The target is the VapC45 PIN like domain-containing protein from Burkholderiaceae.

Target sequence: MHALYLKHRPDVELVKCEWIHLLSTGSVDRDLLWKMLSTIGSADVVIHVRRKIGDFLPIEPAIAFIGEHIGKGQMLVSDRAFTNFVVVAHNGVAATWPQCLTRSRIDLLPRAPNATAI

Starting minibinder sequence: NRRKILKEQIKELKKVSPEIAKDFFELVKKIGDKALTSKNITDEEKEILAKMYEKLFGGKTTKERNELSKKHPKLQPVMVLMEFAYNDYYYN

The two are predicted to dock like this:
């Protein structure tokens, strides 16, 4: 996981992206994170936090994993081809890359397909 | 547009910490028009930014760091820059 991260991590222009607050009262806004992860365009995501902390998960379990690990390191979330990313910072903000979508653009995305888990 | 963003960061940082604002001003003078990306920050630049991160966020919980970030929405560019440099300096 870490070797793949180092090989494939994007060169993000940090000051140009809109960084979106994921944390609401200390917990992850799950609907917002679902929408951001959906921009990756795959059913499963590769997650890197740091050496020896990472996983490959479907989006729903990935949301729980990301929420558990915010503040333990910067997270990089991607498809297996390393084409589209969600970058999650220590302080609980995130951006889409290379799309660099605004919060208002993300808010327009479809909600999680979770008719039963709500 | 980058230079304008960085100048605004210095201005907003002065409201929070004149010391950190001075550190960032000196860094911006050295880097000139260089894009600050996750891969082109030098080791010297990373160290400076990582120390700024420690001054601003050191000893805080994730909740406290998030609240500080929300309190200063205009500082997101420099705060993210510091966080990326801090992570890279200490964990990569």
């Amino acid at each position: 996981m870490h070797a793949l991260y180092l090989k494939h991590r994007p060169d993000v222009e940090l000051v140009k992206c809109e960084w979106i607050h994921l944390l609401s009262t200390g917990s992850v806004d799950r609907d917002l994170l679902w929408k951001m992860l959906s921009t990756i365009g795959s059913a499963d995501v590769v997650i890197h936090v740091r050496r020896k902390i990472g996983d490959f998960l479907p989006i729903e379990p990935a949301i729980a994993f990301i929420g558990e690990h915010i503040g333990k390191g910067q997270m990089l979330v991607s498809d297996r081809a390393f084409t589209n990313f969600v970058v999650v910072a220590h302080n609980g903000v995130a951006a889409t890359w290379p799309q660099c979508l605004t919060r208002s653009r993300i808010d327009l995305l479809p909600r999680a397909p979770n008719a039963t888990a709500i | 547009n980058r230079r304008k963003i960085l100048k605004e960061q210095i201005k907003e940082l002065k409201k929070v910490s004149p010391e950190i604002a001075k550190d960032f001003f000196e860094l911006v003078k050295k880097i000139g028009d260089k894009a600050l990306t996750s891969k082109n920050i030098t080791d010297e630049e990373k160290e400076i930014l990582a120390k700024m991160y420690e001054k601003l966020f050191g000893g805080k919980t994730t909740k406290e760091r998030n609240e500080l970030s929300k309190k200063h929405p205009k500082l997101q560019p420099v705060m993210v820059l510091m966080e990326f440099a801090y992570n890279d300096y200490y964990y990569n």

Every structure and binding outcome described here is a computed prediction, and none has been measured.

## K70R

The binder's K70, in helix 4, rests against the target's H21 and hydrogen-bonds to the backbone of L23. Would we regret ordering K70R? Not really; predicted binding is about the same.

Arginine makes the same contacts, which suggests that either long, positive side chain can serve here. The starting design remains the running best.

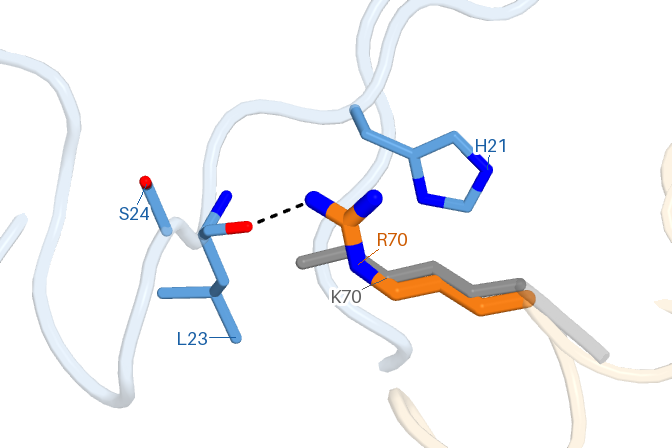
K70R beside the target's H21, L23 and S24, with the old side chain in gray, the new one in orange and target residues in blue. Here and below, any dashes link polar atoms that lie close in one sampled model; the discussion ignores those that don't recur across predictions.

## E83I

In binder helix 5, E83 lies against the target's A89 and H90 and hydrogen-bonds to the H90 backbone. After E83I, does the binder hold on more or less avidly? Far less avidly, according to the prediction.

The mutant has no reliable placement on the target and is dropped. Isoleucine cannot hydrogen-bond through its side chain, so it probably leaves a polar site unsatisfied.

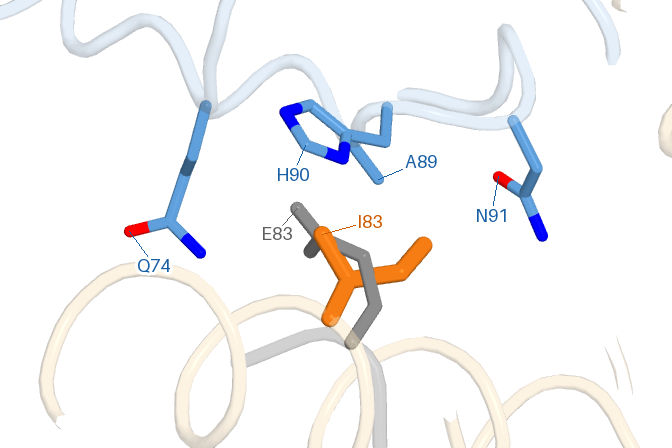
E83I laid onto the earlier design's pose, near the target's Q74, A89, H90 and N91.

## N66K

The binder's N66, in helix 4, touches the target's L23 and hydrogen-bonds to the backbone of N91. What would you expect N66K to do to the strength of binding? The prediction is that it weakens it.

Lysine keeps the L23 contact but loses the hydrogen bond. The binder's T62 also leaves the target's I70 and G71, and contacts around N91 rearrange. A long side chain may be awkward to fit here, so asparagine stays.

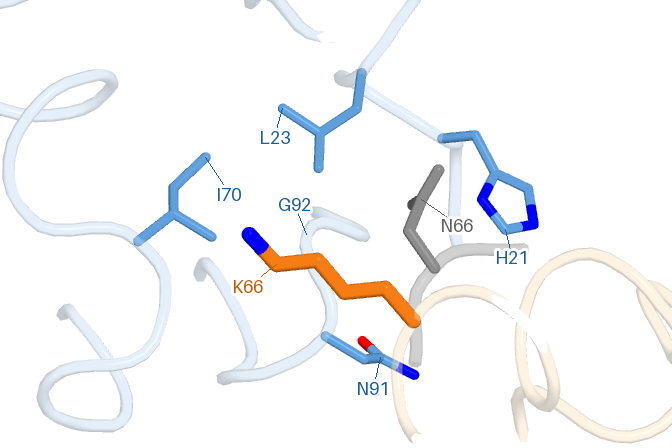
N66K among the target's H21, L23, I70, N91 and G92.

## M79F

M79, in binder helix 5, only grazes the target's N91. Suppose someone claims that M79F would impair recognition of the target. Is that true? Apparently not; predicted recognition holds steady.

Phenylalanine also just grazes N91. Although the binder's Y53 and R65 gain contacts with the target's H90, the ring itself seems to have little to grip. The substitution is not kept.

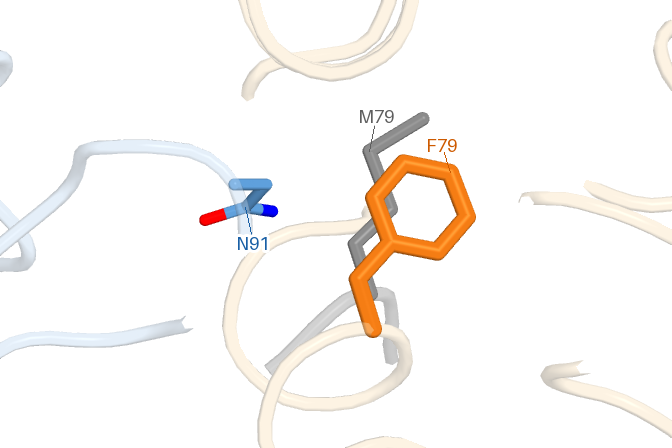
M79F next to the target's N91.

## A35W

The binder's A35 sits in a loop, in faint contact with the target's E13. How would you characterise the impact of A35W on the bound state? The modelled bound state is destabilised.

No convincing pose emerges, so we have no new contacts to inspect. Tryptophan may be too bulky for this loop, whose nearby residues meet the target around D11 and V12. Alanine stays.

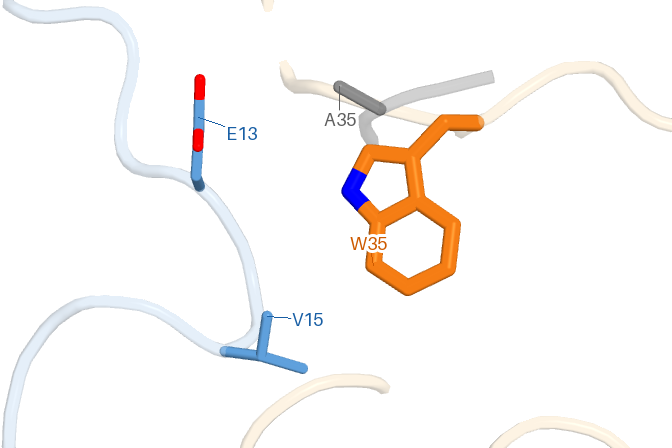
A35W near the target's E13 and V15.

## Y86N

Y86, in binder helix 5, leans on the target's H90. Does Y86N sacrifice binding strength? No, predicted strength is essentially preserved.

Asparagine hardly reaches H90, while the binder's T37 picks up a contact with the target's V12. The tyrosine ring therefore looks dispensable, a reminder that a visible contact need not contribute much. The running best is unchanged.

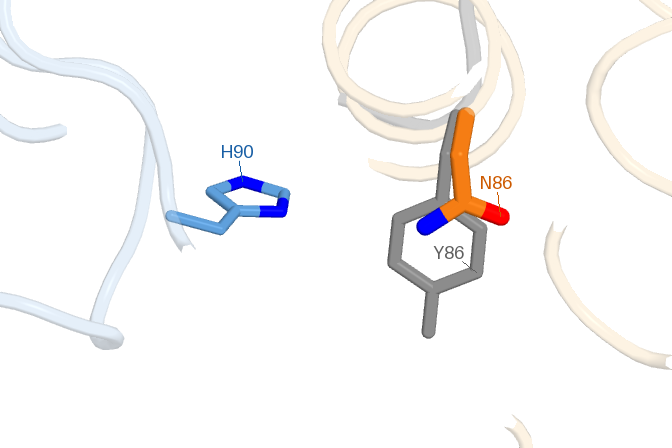
Y86N beside the target's H90.

## Y53E

From helix 3, the binder's Y53 hydrogen-bonds to the target's H90. Is Y53E a substitution we would be sorry to have ordered? Probably; predicted binding gets worse.

The mutant cannot be placed on the target with any certainty. Glutamate can accept hydrogen bonds, but it is shorter, charged and has no ring, so it may fail to fill the space tyrosine occupies. We keep Y53.

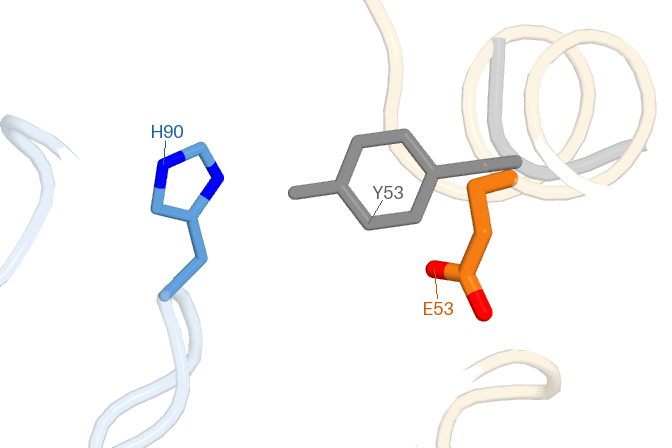
Y53E laid onto the earlier design's pose, with the target's H90.

## E83D

Recall that the binder's E83 touches the target's A89 and H90 and bonds to the H90 backbone. With E83D, is the target bound more or less avidly? Much more avidly, the prediction says.

Aspartate keeps those contacts and adds a hydrogen bond to the H90 side chain. Being shorter by a methylene group, it plausibly holds the same carboxylate in a better position, with less flexibility to give up on binding. This mutant becomes the running best.

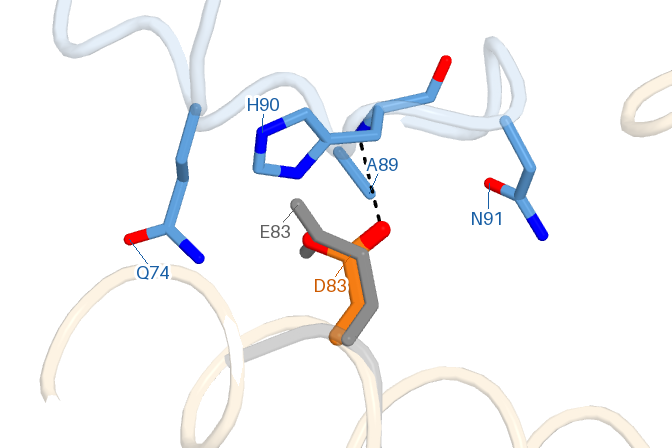
E83D with the target's Q74, A89, H90 and N91.

## D83S

The binder's D83 now lies against the target's A89 and bonds to both the backbone and side chain of H90. What, if anything, do you expect from D83S? Predicted binding weakens sharply.

The mutant finds no dependable pose. Serine is small and polar, but its hydroxyl probably cannot replace the charge, reach and hydrogen bonding of a carboxylate. D83 stays.

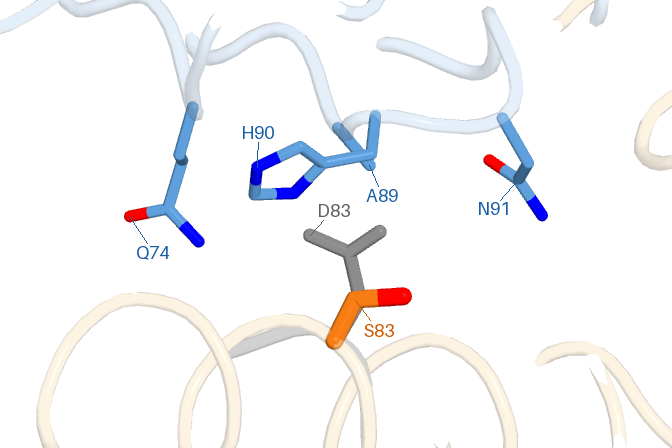
D83S laid onto the earlier design's pose, near the target's Q74, A89, H90 and N91.

## Y53L

In the running best, the binder's Y53 only brushes the target's H90. Would it be true to say that Y53L impairs recognition? It would; predicted recognition suffers badly.

Leucine brushes H90 too, so the direct contact does not explain the result. Elsewhere, the binder's T37, F84 and N87 lose contact with the target's D11, W19 and H90, respectively. Since glutamate also fares poorly here, tyrosine may help support the binder's own helices, and it is retained.

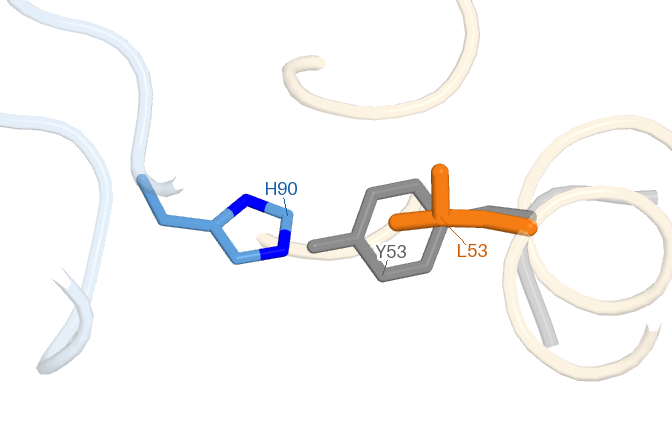
Y53L beside the target's H90.

## D83T

We return to the binder's D83, set against the target's A89 and hydrogen-bonded to H90. How does D83T affect the bound state? The computed bound state is greatly destabilised.

Again there is no trustworthy pose. Threonine, like serine and isoleucine, lacks a carboxylate, which strengthens the inference that this site wants an acidic group. The running best stands.

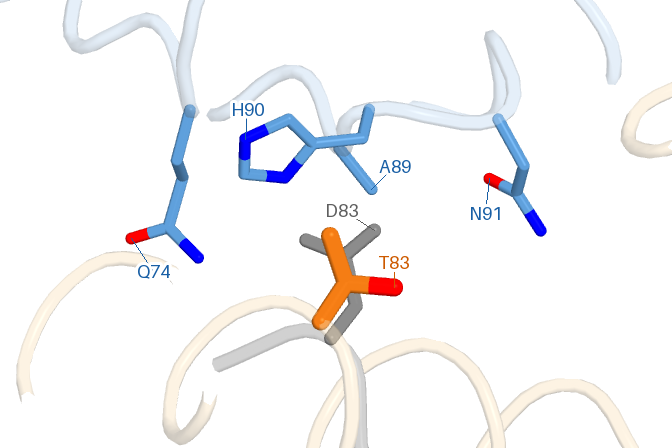
D83T laid onto the earlier design's pose, near the target's Q74, A89, H90 and N91.

## N66S

The binder's N66 still touches the target's L23 and bonds to the N91 backbone. Does N66S cost us binding strength? No, predicted strength improves.

Serine keeps the L23 contact and gives up the hydrogen bond, while the binder's K63 comes to rest on the target's G26. Lysine loses that same bond and does worse, so size may be what matters: a small residue could let helix 4 settle more comfortably. N66S joins E83D in the running best.

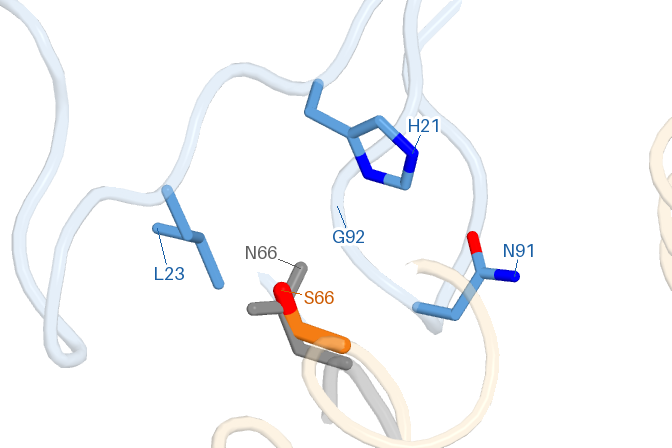
N66S among the target's H21, L23, N91 and G92.

## S69L

In the running best, S69 of binder helix 4 hydrogen-bonds to the target's N91. Would ordering S69L be cause for regret? Probably; binding is predicted to get worse.

Leucine trades that bond for contact with the target's H21 and V93. The binder's V80 loses the target's L14, and the binder's K46 ends up near the target's R9, another positive charge. The new packing apparently does not repay the lost bond and these shifts, so serine stays.

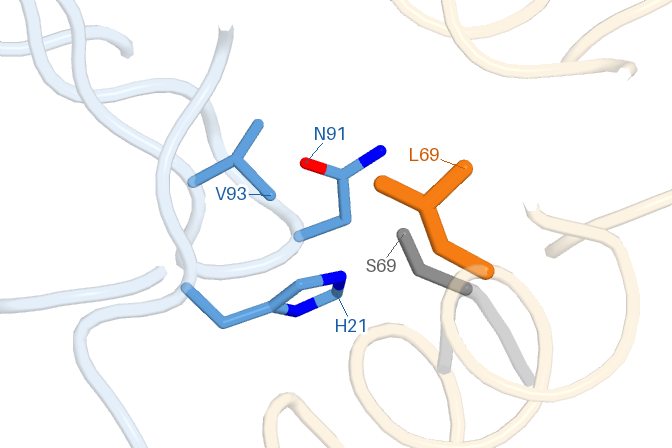
S69L with the target's H21, N91 and V93.

## T37H

The binder's loop residue T37 now only skims the target's D11, V12 and L14. Does T37H make binding more avid or less? Apparently neither; predicted binding looks about the same.

Histidine hydrogen-bonds to D11 and lies against both D11 and E13, though the binder's K46 again approaches the like-charged R9 of the target. The new contacts may be offset by this, or may simply be worth little in competition with water. The substitution is not carried forward.

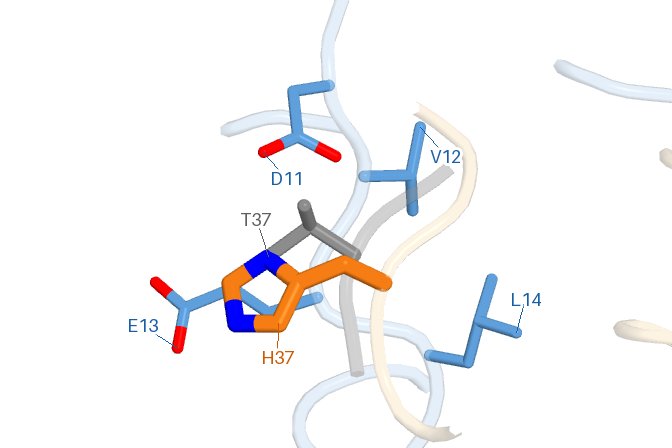
T37H beside the target's D11, V12, E13 and L14.

## S66F

The binder's S66 rests on the target's L23. What should we expect S66F to do to binding? It is predicted to weaken it greatly.

Phenylalanine touches the target's L23, I70, G71, N91 and G92, but the binder's T62, K63 and R65 lose their packing on I70, G26 and N91, respectively. Despite some new hydrogen bonds nearby, the ring probably wedges helix 4 out of its seat. This fits the preference for a small residue, and S66 stays.

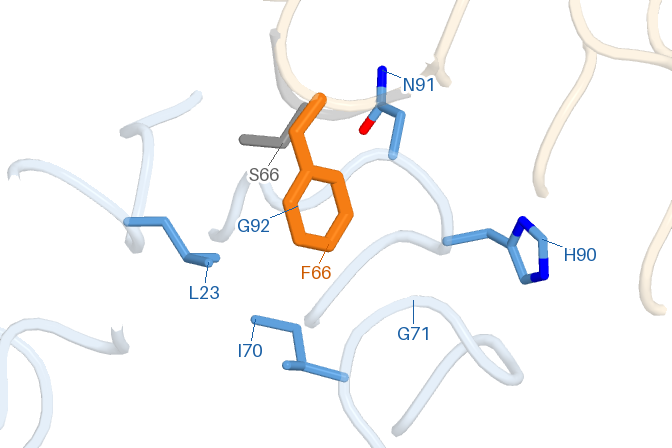
S66F among the target's L23, I70, G71, H90, N91 and G92.

## D83E

With S66 in place, the binder's D83 touches the target's A89 and H90 and hydrogen-bonds to Q74 and H90, including the H90 backbone. Is it true that D83E would impair recognition? Yes, predicted recognition is impaired.

Glutamate retains those interactions and also presses against Q74, so the contacts alone do not account for the loss. Aspartate now beats glutamate in both backgrounds, which points to geometry or lower flexibility as the likely advantage. D83 is kept.

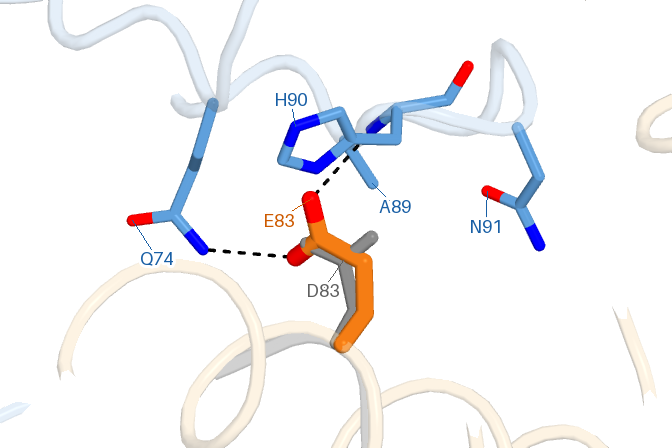
D83E with the target's Q74, A89, H90 and N91.

## What the target wants

The best design overall carries E83D and N66S. It is predicted to bind far better than the starting design, and its interface is modelled with confidence.

Final sequence: NRRKILKEQIKELKKVSPEIAKDFFELVKKIGDKALTSKNITDEEKEILAKMYEKLFGGKTTKERSELSKKHPKLQPVMVLMDFAYNDYYYN

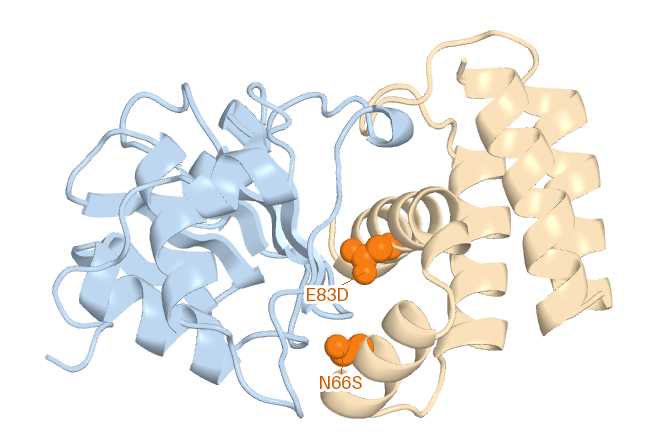
The whole final complex, with the target in pale blue, the binder in pale orange and the side chains changed by E83D and N66S as orange spheres.

Above all, the predictions favor aspartate at binder position 83, facing the target's Q74, A89 and H90. Glutamate is second best, and the uncharged replacements tried leave no reliable pose. Along helix 4 they favor a small residue at 66, against the target's L23, and serine over leucine at 69, where it bonds to N91. Lysine or arginine serves at 70. Tyrosine is preferred at 53 even when it hardly touches the target.

The modelled interface also rests on residues that are never varied here. The binder's V80, L81 and F84 cover a hydrophobic patch formed by the target's V12, L14, W19 and V87. The binder's D88 forms a salt bridge with R9, and its S38 and K39 hydrogen-bond to V12 and D11.

The substitutions tried at binder positions 37, 79 and 86 make little predicted difference. What the predictions warn against is bulk at 35, 66 or 69, replacing Y53 with glutamate or leucine, and losing the carboxylate at 83. On this target, they favor short side chains that fit well over larger ones that merely touch more.